The target is a DUF3006 domain-containing protein from Bacillaceae, and the sequence used here may represent just one domain of it.

Target sequence: MKGVLDRIEDGKHAVILVEGTGREFVVSKELLPKGSSVHDWLEVTIEDNQVTAVKLDKETTKNEQEKSEALINRVRAKSKGSMFKRK

Starting binder, a nanobody of 119 residues: QVQLVESGGGLVQAGGTLKLSCAASGSLADARLAAWYRQAPGKQRELVASIYSSGITLYADSVKGRFTISKDNAENTLYLRMNSLKPEDTAVYYCKAIREEDDVQRLYWGQGTQVTVSS

Co-folded model of the target and the binder:
Amino acid sequence: MKGVLDRIEDGKHAVILVEGTGREFVVSKELLPKGSSVHDWLEVTIEDNQVTAVKLDKETTKNEQEKSEALINRVRAKSKGSMFKRK
Amino acid sequence: QVQLVESGGGLVQAGGTLKLSCAASGSLADARLAAWYRQAPGKQRELVASIYSSGITLYADSVKGRFTISKDNAENTLYLRMNSLKPEDTAVYYCKAIREEDDVQRLYWGQGTQVTVSS
Repeated sequence: MKGVLDRIEDGKHAVILVEGTGREFVVSKELLPKGSSVHDWLEVTIEDNQVTAVKLDKETTKNEQEKSEALINRVRAKSKGSMFKRK
Repeated sequence: QVQLVESGGGLVQAGGTLKLSCAASGSLADARLAAWYRQAPGKQRELVASIYSSGITLYADSVKGRFTISKDNAENTLYLRMNSLKPEDTAVYYCKAIREEDDVQRLYWGQGTQVTVSS
């Protein structure tokens, strides 16, 4: 199943949003693959309503980054006639 | 696939001592986290103690100073030494491990061992 790393709480717990379930799953941070960052996409295994395995989904992460960049570029093109400061 | 098997539970009088063991069929040296959890009747499963690959240990406030977690990598066994047991320590105790297997992090649970502390 596909999920996204939404946030890290208290430096201890990872909150994963699982696509198609509409649910959050809270797991120990140690269940995240090394090199995971907030907003990375994950392949998750769920057994008995519990996340039991997690893998980075680099392909989905790349695809979602490309979508976000394309949207940002369209917004920037429309802002041509205004004073616009980007931080 | 790793299996975790707990043993050493039983009935003990308050103030007594027990030592729990969790034998792993795979290496615990590769575990990023090994831990003991417990679940009392009608309560949620709660962390008791954890040991990280770094050797750092953490304890629930309710067991600090009474319980000691340790790991023997040569025997692939996780231990919980429980001193000064109280009736509120009565629960099923579970072993947990998180291991990296290739590029996947995997969570393992044992089946649990009953600890009953009588007054």

The site joins a short helical stretch of the target (E30, L31) and the following loop (L32, P33) to strand residues S28 and Q50 to K55. The nanobody's CDR3 runs along that strand, while CDR1 and CDR2 meet E30. Numbering is sequential along each chain and follows no antibody scheme. All structures and outcomes here are computed predictions, untested by experiment. Each step modifies the reference, the best design so far, and is compared with it.

The first step changes the binder's Y to F at position 52, D to N at 103, V to I at 104 and Q to K at 105. In the reference, Y52 lies against target E30, D103 forms a salt bridge with K55, and V104 rests on that same lysine. Q105 touches L31 and P33 and shares a backbone hydrogen bond with V54. The variant is far inferior by the score. It has no reliable placement on the target, and no single substitution can be blamed.

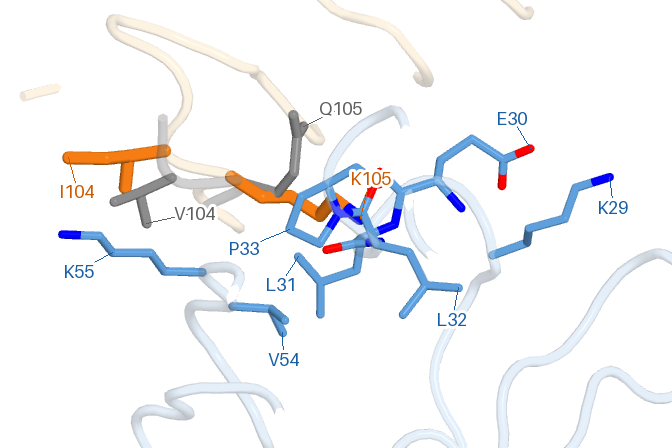
Q to K at 105 and V to I at 104, overlaid on the reference pose near L31, P33 and K55, with old side chains gray, new ones orange and target residues blue. The close-ups each come from a single predicted structure, whose polar contacts are dashed; only those that persist from model to model count as bonds in the text.

The next substitution is R to N at position 106, a CDR3 residue lying against target A53. It comes out far behind in the prediction, with no dependable binding mode. Asparagine may be too short to cover the alanine as arginine's long stem does.

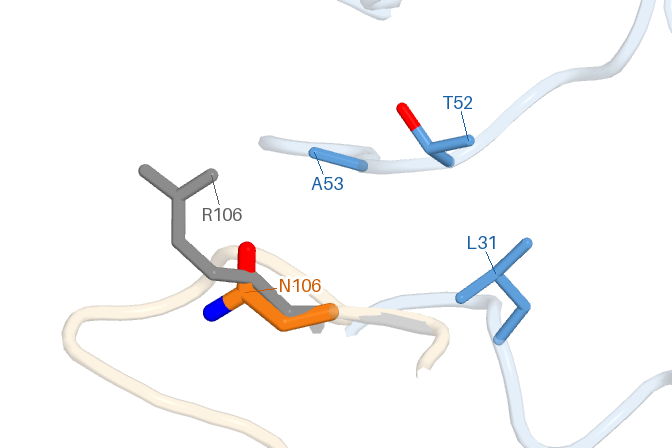
R to N at 106, overlaid on the reference pose beside T52 and A53.

V to H at position 104 alters the binder residue resting on target K55. A much weaker binder is expected. The complex becomes uncertain, perhaps because a polar ring suits the hydrocarbon part of the lysine less well than valine does.

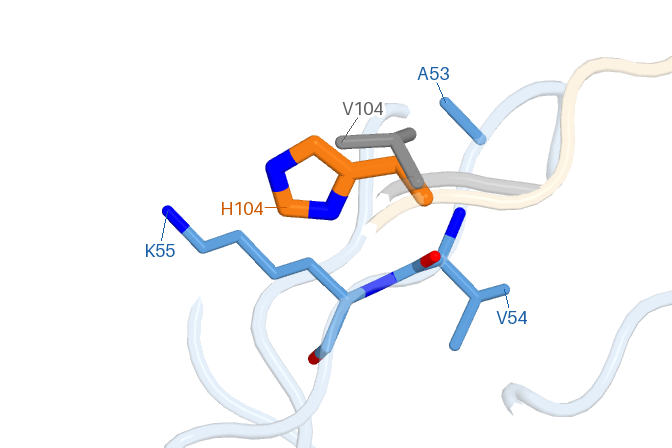
V to H at 104, overlaid on the reference pose near V54 and K55.

Binder L107 touches target Q50 and T52 and hydrogen-bonds to T52 backbone to backbone. With L to V at position 107, the design falls far behind in the prediction. No convincing pose remains. Valine is shorter and branches next to the backbone, which may fit this spot poorly.

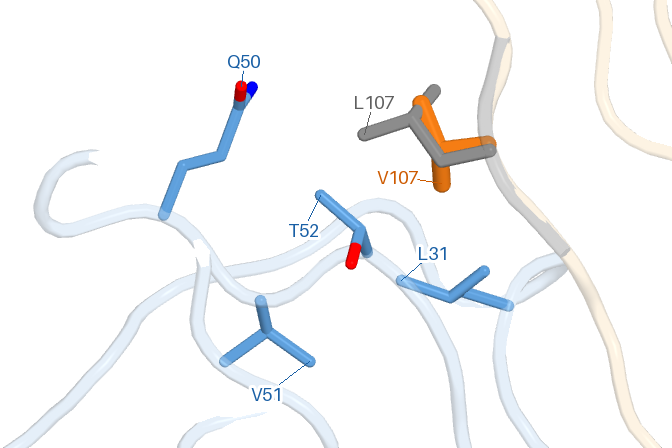
L to V at 107, overlaid on the reference pose near Q50 and T52.

The fifth step combines R to F at position 32, L to F at 33, I to R at 98 and D to E at 103. Binder R32 and L33, in CDR1, both touch target E30, and R32 also hydrogen-bonds to the backbone of E30 and L32. I98 sits against E30 and L31, and D103 pairs with K55. By the score, the result is greatly inferior. Its placement is unresolved, and the individual effects cannot be separated.

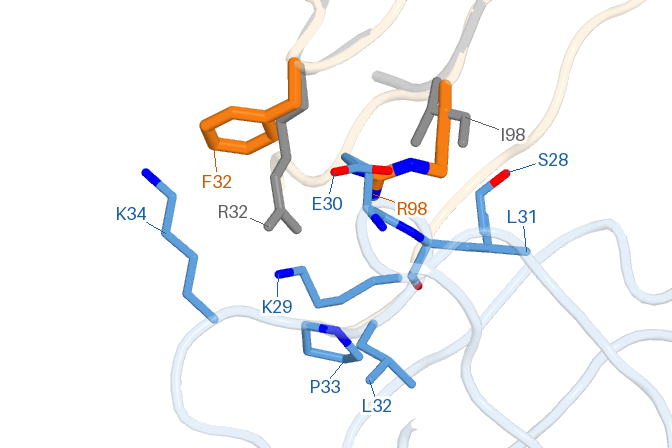
I to R at 98 and R to F at 32, overlaid on the reference pose around E30, L31 and L32.

Another combination makes R to V at position 32, L to M at 33, D to E at 103 and L to I at 107, affecting contacts with target E30, L32, K55, Q50 and T52. This design is expected to bind far more weakly. Without a trustworthy pose, the cause stays open.

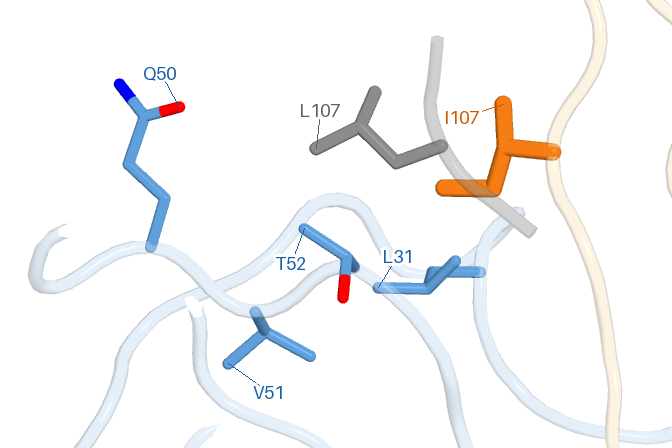
L to I at 107, with target L31, Q50 and T52.

I to W at position 98 enlarges the CDR3 side chain that meets target E30 and L31. The prediction puts it far behind. The nanobody is no longer placed with confidence, plausibly because the indole ring needs more room than this site offers.

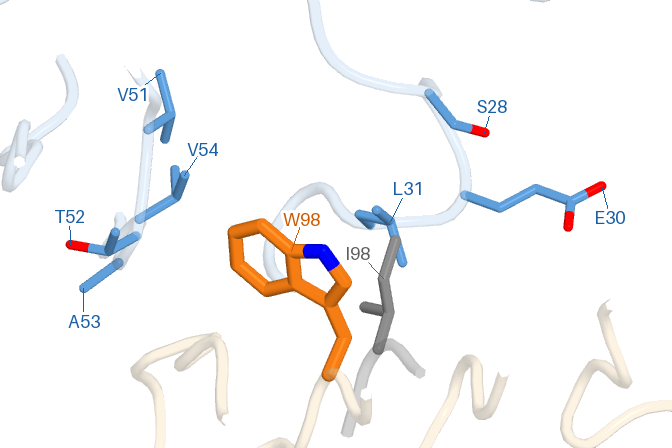
I to W at 98, among target S28, E30, L31 and V54.

S to D at position 54 changes a CDR2 residue that has no persistent contact with the target. The variant is superior by the score and becomes the reference. Aspartate makes no lasting contact either, so the interface does not explain the gain.

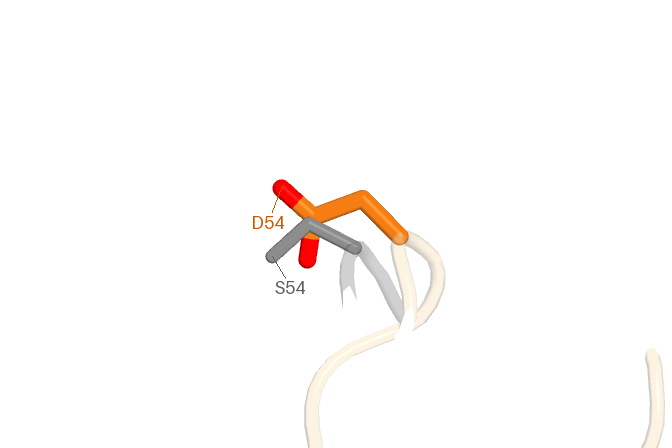
S to D at 54, with no target residue near enough to be drawn.

Next comes Q to M at position 105, where the binder's glutamine touches target L31 and P33 and bonds through its backbone to V54. A stronger binder is expected, and the substitution is carried forward. Methionine keeps those contacts, and binder W109 gains a hydrogen bond to target Q50. A flexible, nonpolar side chain probably matches leucine and proline better than an amide does.

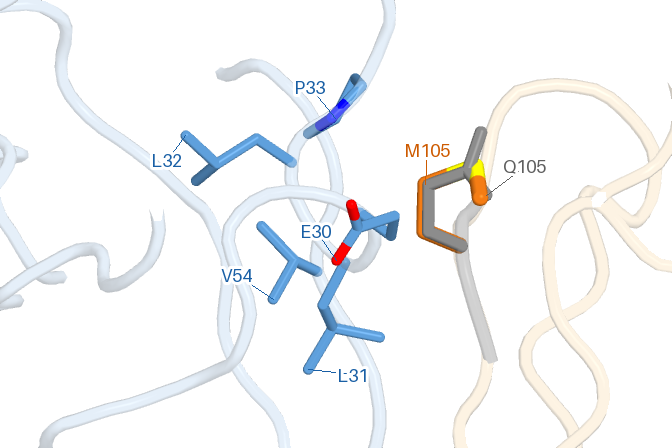
Q to M at 105, beside target L31, P33 and V54.

D to E at position 103 lengthens the binder's acidic partner for target K55. The prediction is about level, and the reference stands. Glutamate only grazes V54 and K55, which suggests that the salt bridge contributes little.

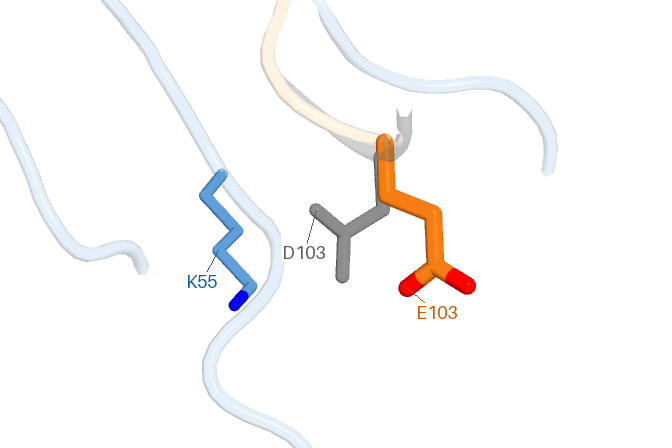
D to E at 103, next to target K55.

R to F at position 32, now made alone, replaces the arginine that touches target E30 and bonds to the backbone of E30 and L32. The design is inferior by the score. Phenylalanine holds no stable contact, although binder Y52 gains a hydrogen bond to E30. Losing hold of the target at position 32 seems to outweigh that gain.

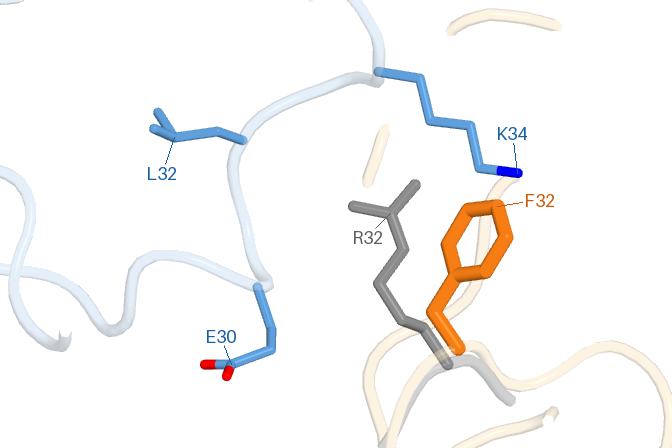
R to F at 32, near target E30, L32 and K34.

The twelfth step makes R to Y at position 32, L to Y at 33, L to N at 58 and R to Y at 106. Binder R32 and L33 meet target E30, R106 lies on A53, and L58 in CDR2 has no regular contact. The combination comes out ahead in the prediction and is adopted as the reference.

Y32 and Y33 both lie against E30, Y106 covers A53, and N58 stays clear of the target. Binder Y52 gains a hydrogen bond to E30. The backbone-directed bonds of R32 disappear, as do the D103 contacts with K55 and the W109 bond to Q50, so these appear dispensable. Tyrosines offer broad faces with polar tips, which may suit an exposed glutamate, but the credit belongs to the set as a whole.

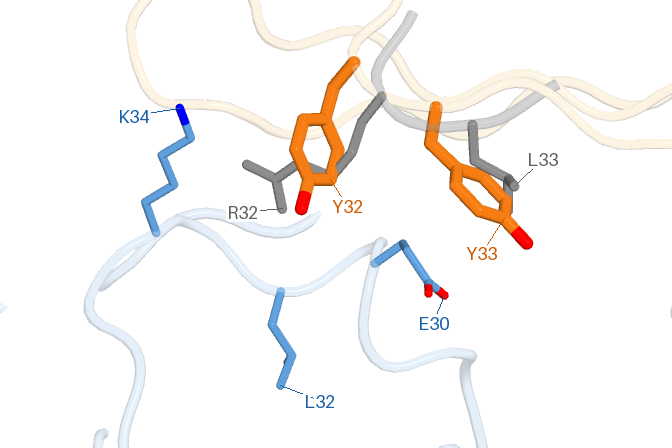
R to Y at 32 and L to Y at 33, near target E30, L32 and K34.

The following step makes Y to N at position 33, I to L at 98, V to S at 104 and Y to R at 106. The outgoing residues cover target E30, L31, K55 and A53. Predicted binding is much weaker. No firm pose emerges, and the loss cannot be assigned to one position.

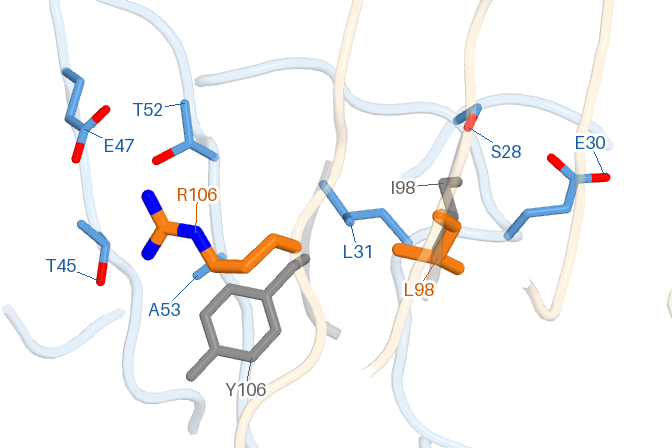
I to L at 98 and Y to R at 106, overlaid on the reference pose near E30, L31 and A53.

Y to F at position 32 is then joined by M to D at 105, Y to H at 106 and L to V at 107. Binder Y32 touches target E30, M105 meets L31, P33 and V54, Y106 covers A53, and L107 now contacts L31 and T52. The score ranks this variant as far inferior. Its binding mode is undetermined. A charge beside L31 and P33 may contribute, though valine at 107 has already been costly alone.

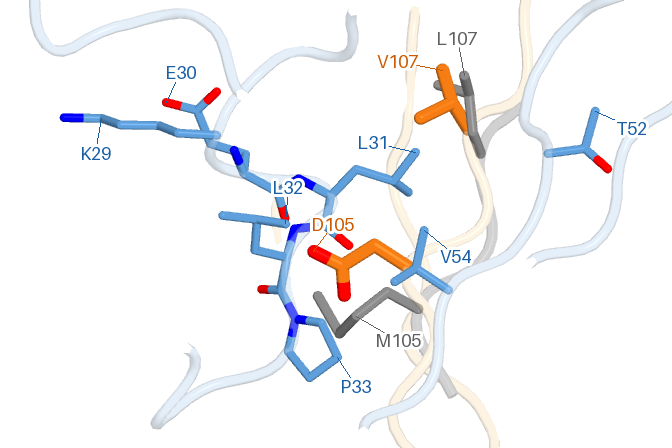
M to D at 105 and L to V at 107, overlaid on the reference pose near L31, P33 and T52.

V to S at position 104 puts a small polar group where the binder's valine rests on target K55. It trails by a wide margin in the prediction. As with histidine, no secure pose is found, suggesting that valine's compact nonpolar surface, or its preference for an extended backbone, matters here.

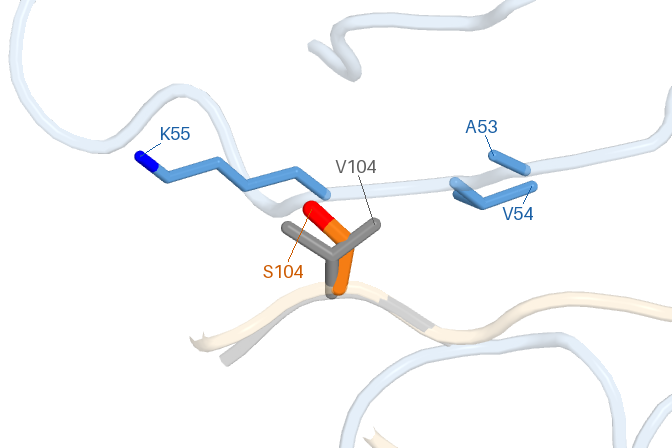
V to S at 104, overlaid on the reference pose near V54 and K55.

L to D at position 107 replaces the binder leucine that touches target L31 and bonds to the T52 backbone. The variant is expected to be a weaker binder. Aspartate preserves those contacts, but binder K96 loses its hydrogen bond to target S28. A charge next to L31 is probably unfavorable. Valine's larger penalty, albeit in an earlier reference, hints that shape counts as well as polarity.

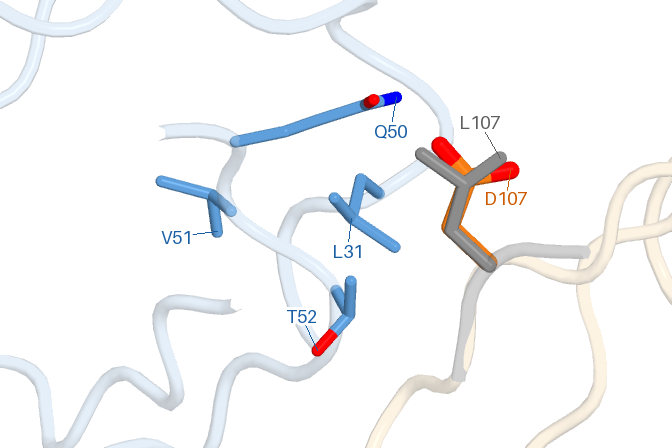
L to D at 107, with target L31, Q50 and T52.

A further step makes Y to K at position 33, V to F at 104, M to T at 105 and Y to Q at 106, replacing binder residues that meet target E30, K55, L31, P33, V54 and A53. It lands far behind in the prediction. The complex is too uncertain to reveal which substitution is responsible.

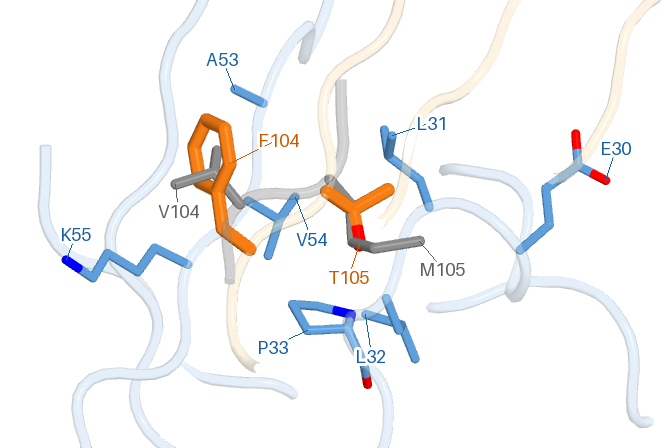
M to T at 105 and V to F at 104, overlaid on the reference pose near L31, P33 and K55.

The best design is therefore that of the twelfth step, carrying Y32, Y33, D54, N58, M105 and Y106. It is far superior to the start by the score, and its interface is predicted with confidence.

Final sequence: QVQLVESGGGLVQAGGTLKLSCAASGSLADAYYAAWYRQAPGKQRELVASIYSDGITNYADSVKGRFTISKDNAENTLYLRMNSLKPEDTAVYYCKAIREEDDVMYLYWGQGTQVTVSS

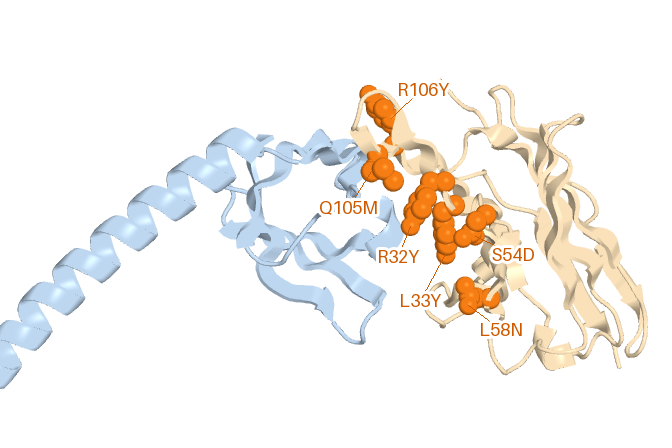
The final complex, with the target pale blue, the binder pale orange and side chains that differ from the start as orange spheres.

For this target, the predictions favor a CDR3 that pairs with the strand, through backbone hydrogen bonds from binder positions 105 and 107 to target V54 and T52. Its preferred side chains are largely nonpolar: valine at 104 against K55, methionine at 105 against L31 and P33, a large residue such as tyrosine at 106 over A53, and leucine at 107 against L31 and T52. Binder I98 sits on E30 and L31, and K96 bonds to S28. Around target E30, the best design uses tyrosines at 32, 33 and 52, although these are never tested singly. Aspartate at binder position 54 helps for no evident reason, and a salt bridge from 103 appears optional. The predictions disfavor phenylalanine at 32, tryptophan's bulk at 98, polar residues at 104, asparagine at 106, and valine or aspartate at 107.